The target is a DUF6957 family protein from Marinobacter, possibly a single domain of it.

Target sequence: MKMADTIIKDWFLVCLEYENNIVAQVLWGLVVKDNKGRWQPEDYVCTSKVIKHLADGVFLTKNSRYECSGKGRVVTLEAEAIFELRSGISPEEYLTLKGLKERGFQTD

Starting minibinder: NQEKIDEIFEFMAEVADEVVRELAEHHGHHHHHERAFYLLLTPEEREMIEEIKEGFRELFKEALQ

Every structure and binding effect described here is computed rather than measured.

Q: The binder's loop residues E34 and A36 only graze the target, E34 at D43 and Y44 and A36 at G88, while R46 in helix 2 has no steady partner. What does E34V/A36G/R46K do?

A: Predicted binding is stronger, and this variant becomes the incumbent. G36 forms a backbone hydrogen bond with target G88, while V34 and K46 make only faint contact. The loop may settle better, perhaps helped by removing an acid near target D43, but no change is tested alone.

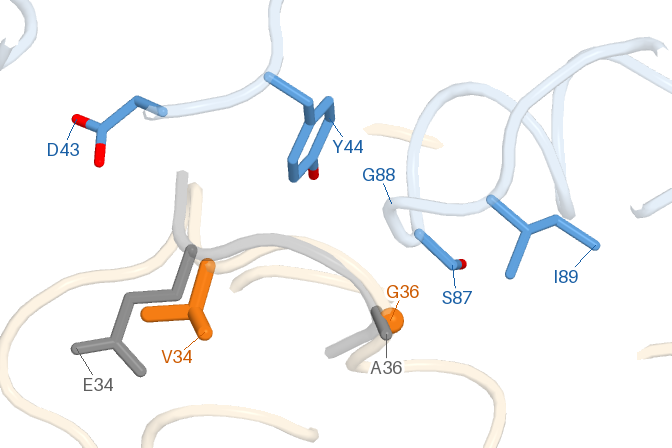
A36G and E34V near target D43, Y44 and G88, with old side chains gray, new ones orange and target residues blue. Dashes in these pictures mark polar contacts in a single prediction; the text goes by what most predictions agree on, which may be fewer bonds.

Q: Binder A16 in helix 1 and I52 in helix 2 both rest on target F83, and binder V20 lies against target R86 and S87. How does A16L/V20T/I52V fare?

A: Predicted binding is much weaker. L16 reaches target I82 and R86 as well, but T20 hardly engages and binder M12 loses target A79 and E80. The larger residue at 16 may push helix 1 out of place.

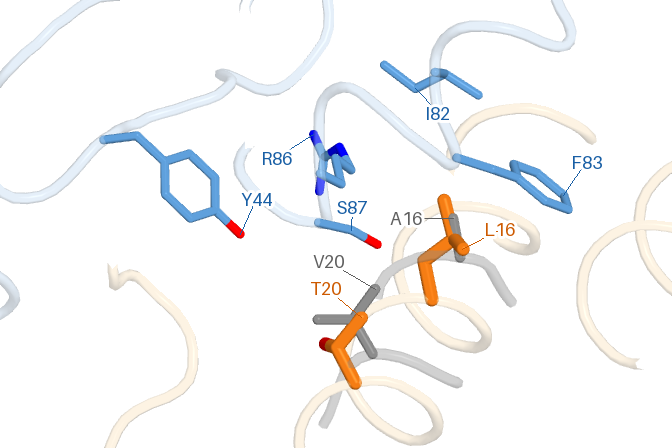
A16L and V20T beside target I82, F83, R86 and S87.

Q: Alongside binder A16, binder K53 lies on target E80 and F83 and forms a salt bridge with E84; binder K61 brushes target Y18. What follows from A16I/K53G/K61L?

A: It is predicted to impair binding severely. L61 packs against target Y18 and I16 adds R86, but G53 gives up the salt bridge and binder M12 loses contacts again. Crowding at 16 and a helix-destabilizing glycine are both plausible causes.

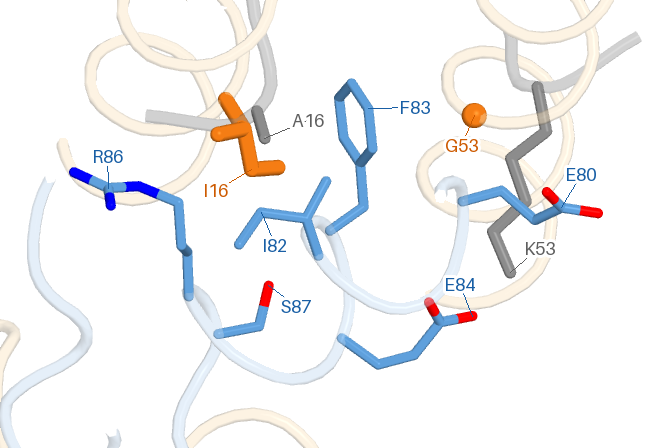
A16I and K53G near target E80, F83, E84 and R86.

Q: Binder F9 in helix 1 sits against target L16, V23 and A24, binder A16 meets target F83, and binder E47 has no lasting contact. What happens with F9Y/A16N/E47S?

A: Predicted binding is greatly reduced. Y9 keeps the same partners and N16 hydrogen-bonds to the target I82 backbone, but binder V15 leaves target F83. Position 16 seems short of room even for a polar residue, though the tyrosine hydroxyl may also suit its greasy surroundings poorly.

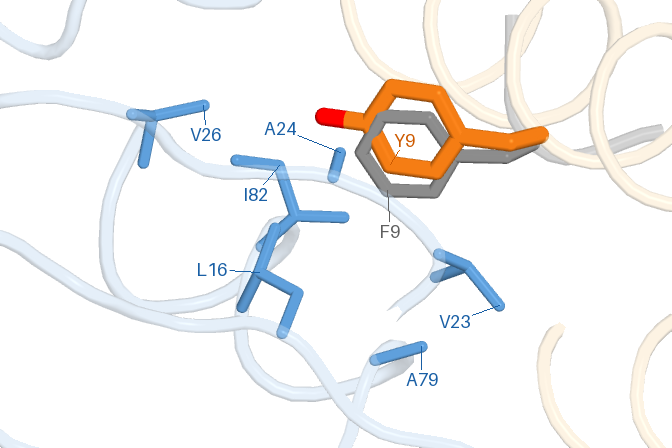
F9Y among target L16, V23 and A24.

Q: In the binder loop, H33 hydrogen-bonds to target W39 and Y44, and Y38 covers target E84, S87, I89 and L97. Binder K53 pairs with target E84. What is expected of H33K/Y38H/K53A?

A: The variant is far less likely to bind, by the model. K33 finds no stable partner, H38 keeps only target I89, and A53 only target E80. Three anchors weaken together, so their shares cannot be separated.

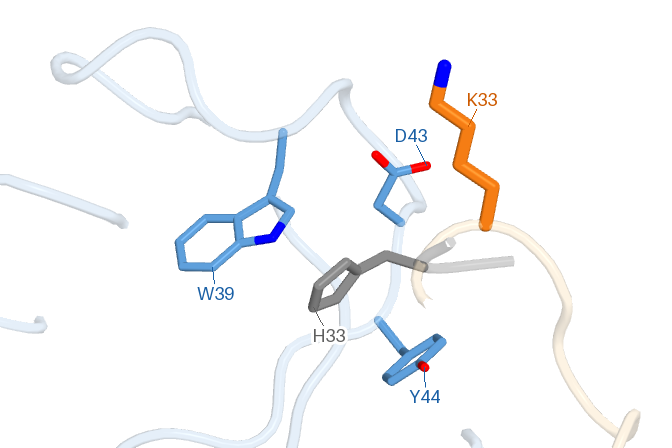
H33K beside target W39, D43 and Y44.

Q: Binder M12 in helix 1 nestles among target A79, E80, I82 and F83. Binder E10 and K46 skim target K49 and D108, respectively. What does E10N/M12F/K46Q bring?

A: Predicted binding is far weaker. F12 misses target A79, and binder V15 and V20 lose their packing on target F83 and R86. A rigid ring probably fits this niche less well than flexible methionine.

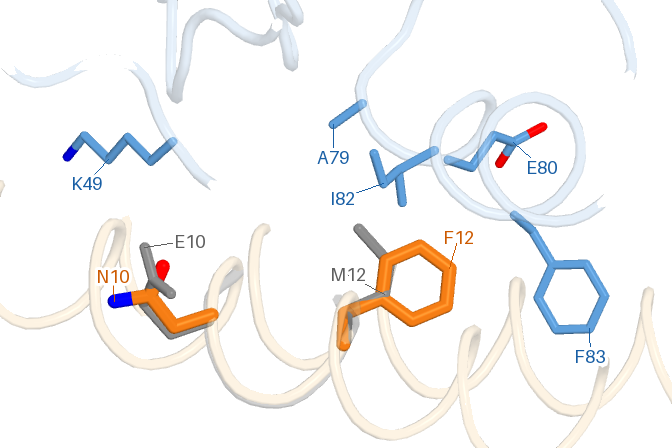
M12F and E10N with target K49, A79, I82 and F83.

Q: Binder F9 contacts target L16, V23 and A24, binder A13 makes a backbone hydrogen bond to target R86, and binder L39 in the loop just reaches target I89 and L97. What about F9W/A13L/L39F?

A: It is predicted to improve binding and becomes the incumbent. W9 keeps its partners and adds target I82, L13 packs against target S48, I82 and R86, and F39 settles on target I89 and L97. Each larger hydrophobic side chain appears to fill spare space, though the credit belongs to the set.

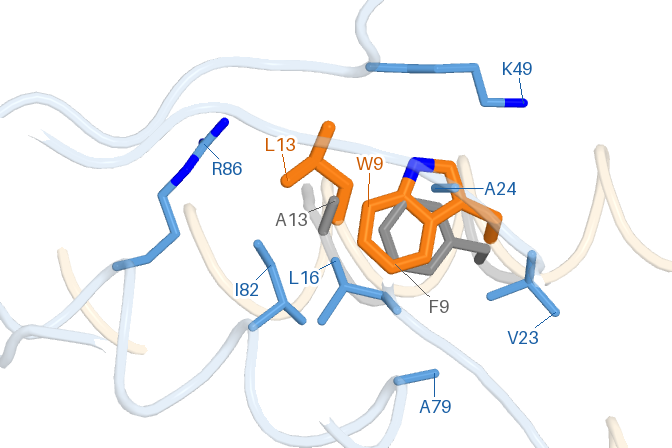
F9W and A13L against target L16, V23, I82 and R86.

Q: Binder R35 lies on target W28 and L30 and pairs with E93, binder G36 hydrogen-bonds to target G88, and binder E10 is near target K49. How does E10D/R35M/G36E compare?

A: Predicted binding is reduced. D10 gains a salt bridge with target K49, but M35 shifts to I89 and E93 without a charge pair, E36 makes no lasting contact, and binder H33 leaves target W39. Making the loop more negative near an acidic target residue probably outweighs the gain.

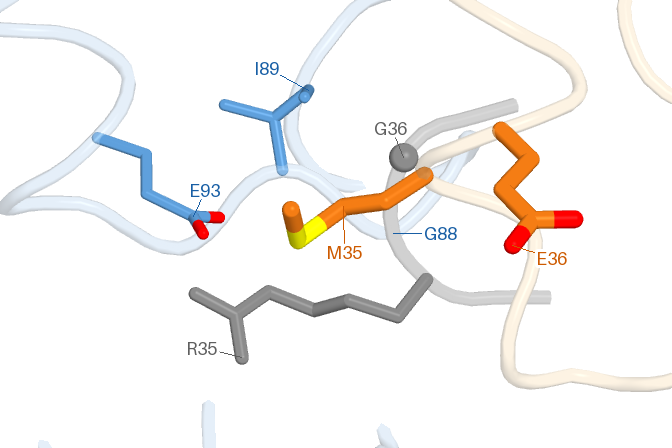
R35M and G36E near target G88, I89 and E93, with the old binder laid onto the new pose.

Q: Binder W9 spans target L16, V23, A24 and I82. In the loop, binder H32 grazes target W39 and D43, and binder V34 grazes target Y44, S87 and G88. What does W9F/H32R/V34D do?

A: It is predicted to weaken binding. F9 keeps only target L16 and A24. R32 gains a backbone hydrogen bond to target Y44, but binder residues 36 to 38 lose theirs to target S87 and G88. The smaller ring and an acid beside target D43 may both cost something.

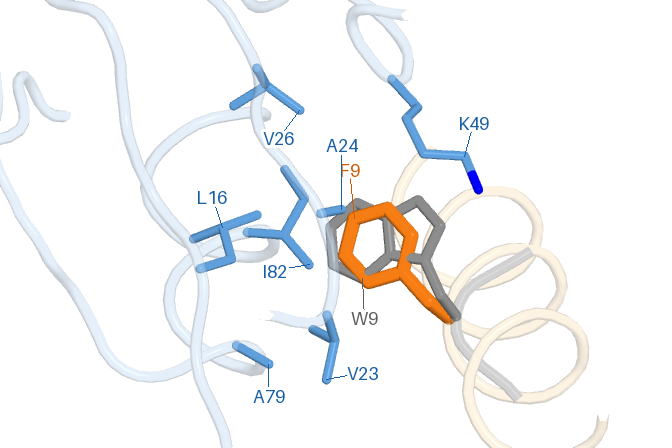
W9F facing target L16, V23, A24 and I82.

Q: Binder I5 in helix 1 touches target V23, while binder I52 and F56 in helix 2 press on target F83. What comes of I5E/I52R/F56H?

A: Predicted binding is sharply reduced. R52 still meets target F83, but E5 and H56 disengage, and binder W9 loses target L16 and A24. Polar replacements likely suit these hydrophobic spots poorly and may loosen the binder's own core.

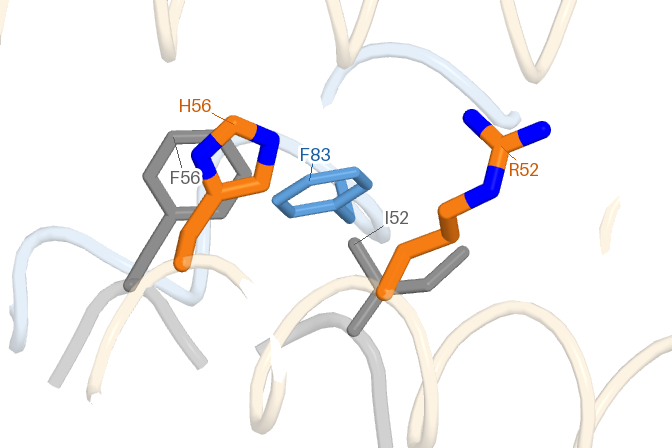
I52R and F56H around target F83.

Q: Binder M12 fills the niche by target A79 and F83, binder P43 has no steady partner, and binder K61 now rests on target Y18. How does M12V/P43R/K61L perform?

A: It is less likely to bind, by the model. R43 gains a salt bridge with target D108, yet V12 scarcely reaches target I82 and F83, and L61 only skims Y18. Valine seems too short for the niche, and the new charge pair does not compensate.

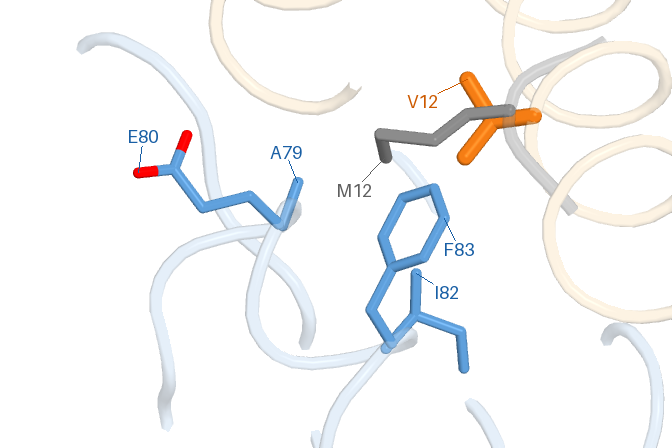
M12V beside target A79, E80, I82 and F83.

Q: Binder W9 and L13 both contact target I82 and its surroundings, and binder F37 makes a backbone hydrogen bond with target S87. What is the effect of W9S/L13E/F37L?

A: Predicted binding is weaker. S9 and E13 hydrogen-bond to the backbones of target V23 and K49, respectively, and L37 keeps the bond to S87. The new polar contacts apparently cannot replace the hydrophobic surface that tryptophan and leucine buried.

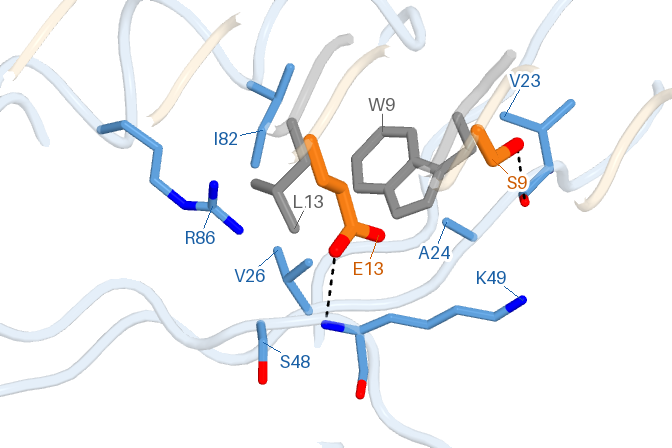
W9S and L13E near target V23, K49, I82 and R86.

Q: In helix 1, binder D17 forms a salt bridge with target R86 and binder V20 touches target R86 and S87. Binder K61 meets target Y18. What does D17P/V20L/K61Y give?

A: It is predicted to impair binding greatly. P17 loses the salt bridge, L20 trades target S87 for F83, and Y61 makes little contact. Proline lacks the backbone NH a helix needs, so distortion may explain why binder M12 and L13 also lose partners.

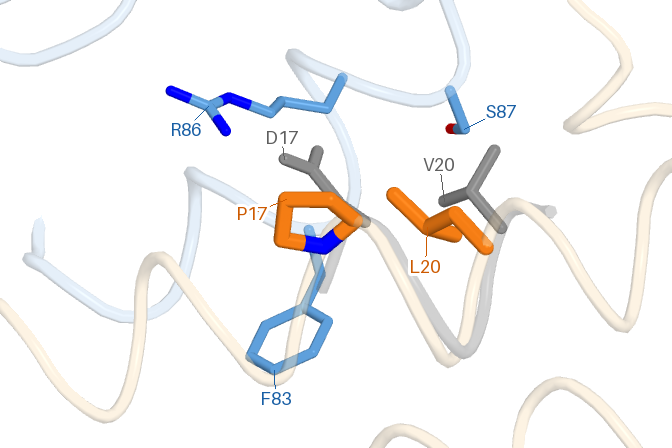
V20L and D17P next to target F83, R86 and S87.

Q: Binder M12 occupies its niche by target F83, binder R35 pairs with target E93, and binder F60 in helix 2 covers target Y18, V23 and A79. What happens with M12I/R35M/F60T?

A: Predicted binding is much weaker. I12 holds no steady contact, M35 merely brushes target G88, and T60 retains only Y18. Like valine, branched isoleucine seems unable to match methionine's reach, although the other two losses could matter as much.

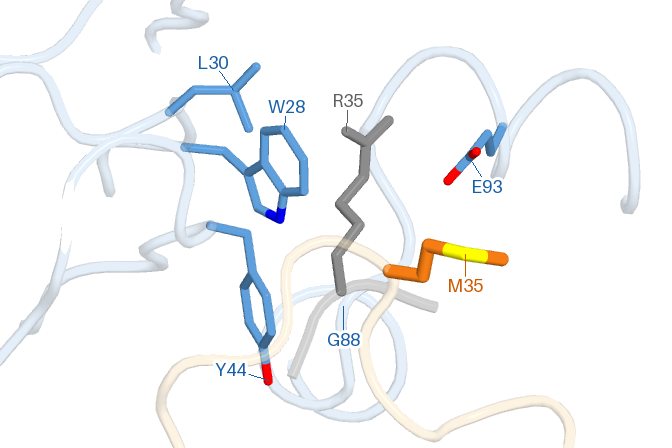
R35M with target W28, L30, G88 and E93.

Q: Binder D6 pairs with target K49, and the loop rings Y38 and F39 both lie on target I89 and L97. How does D6E/Y38T/F39Q fare?

A: It is predicted to weaken binding. E6 preserves the salt bridge, while T38 and Q39 keep only glancing contacts and binder H33 leaves target W39. Losing the aromatic cover on this hydrophobic patch is the likelier cause.

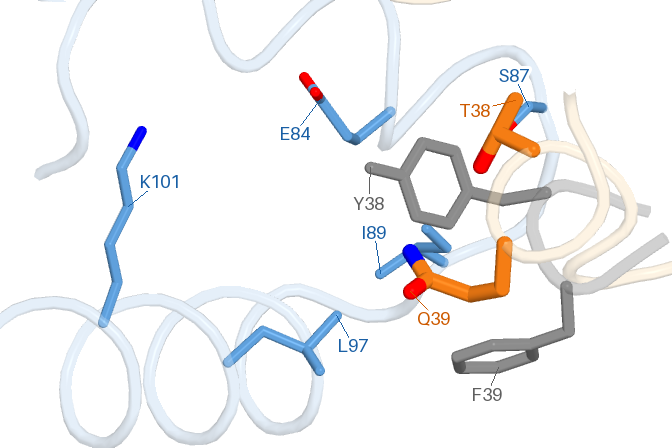
Y38T and F39Q over target S87, I89 and L97.

Q: Binder D17 pairs with target R86, binder G36 hydrogen-bonds to target G88, and binder E50 sits near the like charge of target E84. What follows from D17A/G36F/E50K?

A: Predicted binding is greatly reduced. F36 keeps the backbone bond and adds target E93, and K50 removes the repulsion without finding a partner. A17 cannot form the salt bridge, and binder D6 and L13 also lose contacts, suggesting that helix 1 is less well anchored.

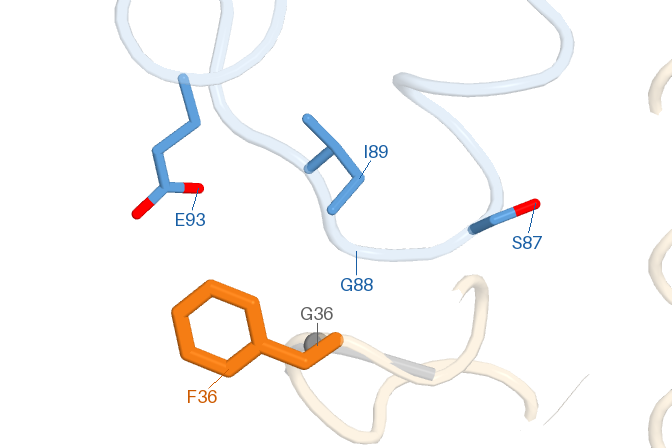
G36F beside target S87, G88, I89 and E93.

Q: Binder H33 holds target W39 and Y44, binder R35 spans target W28, L30 and E93, and binder Y38 covers the patch around target I89. What does H33M/R35H/Y38K do?

A: The variant is less likely to bind, by the model. K38 takes over the salt bridge to target E93, but M33 detaches, H35 moves to target D43, and the backbone bonds of binder G36 and F37 disappear. Keeping the charge pair seems insufficient when the loop's fit changes.

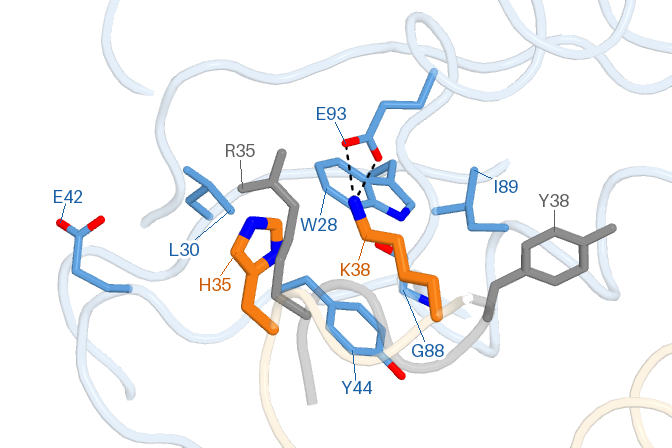
Y38K and R35H near target W28, L30, I89 and E93.

Q: Binder H32 lightly touches target W39 and D43, binder F39 lies on target I89 and L97, and binder K53 pairs with target E84. What is expected of H32N/F39V/K53R?

A: Predicted binding is far weaker. R53 keeps lysine's contacts and N32 gains a backbone hydrogen bond to target Y44. However, V39 loses its hold, and binder residues 36 to 38 lose their backbone bonds. Those bonds also vanish in the H32R variant, so either loop change could be responsible.

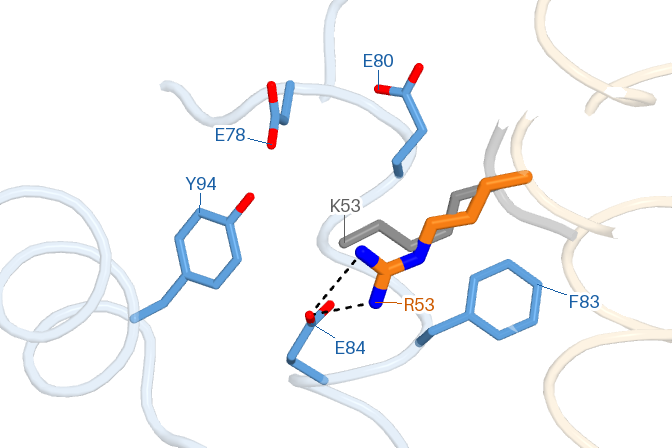
K53R beside target E80, F83 and E84.

Q: Binder I5 touches target V23, binder A16 rests on target F83, and binder K53 contacts target E80, F83 and E84. How does I5L/A16K/K53H compare?

A: It is predicted to impair binding severely. The model cannot place this variant with confidence, so no contacts explain the result. Crowding at 16 and a missing positive charge at 53 would be consistent with earlier variants.

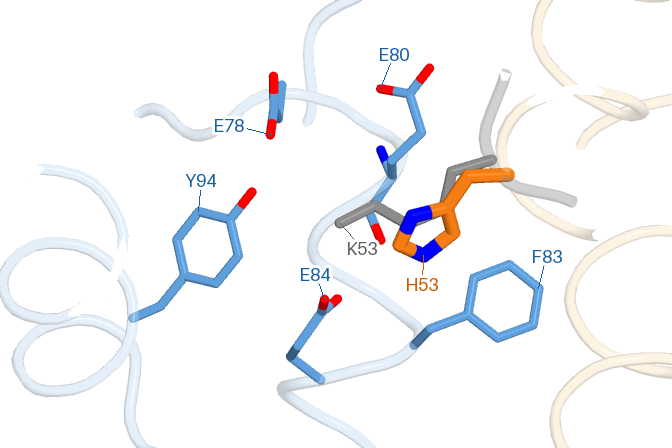
K53H near target E80, F83 and E84.

The best design overall carries E34V/A36G/R46K and F9W/A13L/L39F. Its predicted binding is far stronger than the starting design's, and its interface is confidently modelled.

Final sequence: NQEKIDEIWEFMLEVADEVVRELAEHHGHHHHHVRGFYFLLTPEEKEMIEEIKEGFRELFKEALQ

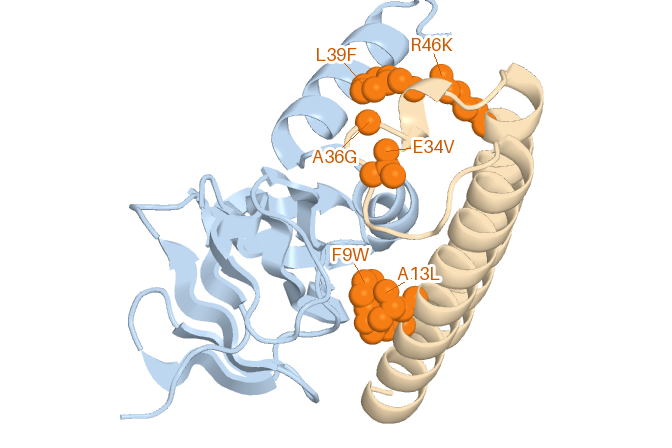
The final complex, with the target pale blue, the binder pale orange and side chains that differ from the start as orange spheres.

The predictions favor a hydrophobic collar around target F83, built from binder M12, V15, A16, I49, I52 and F56. Binder position 12 appears to need a long, flexible side chain and position 16 a small one. There is room for tryptophan at 9 and leucine at 13, both reaching target I82, while binder F60 covers target Y18, V23 and A79.

In the binder loop, they favor H33 against target W39 and Y44, aromatic rings at 38 and 39 over target I89 and L97, and backbone hydrogen bonds to target S87 and G88. Favored charge pairs join binder D17, R35 and K53 to target R86, E93 and E84, respectively.

They disfavor bulk at binder position 16, polar residues on the hydrophobic patches, proline or glycine within the helices, and trading close packing for an extra salt bridge. Since every variant combines changes, these single-position preferences remain inferences.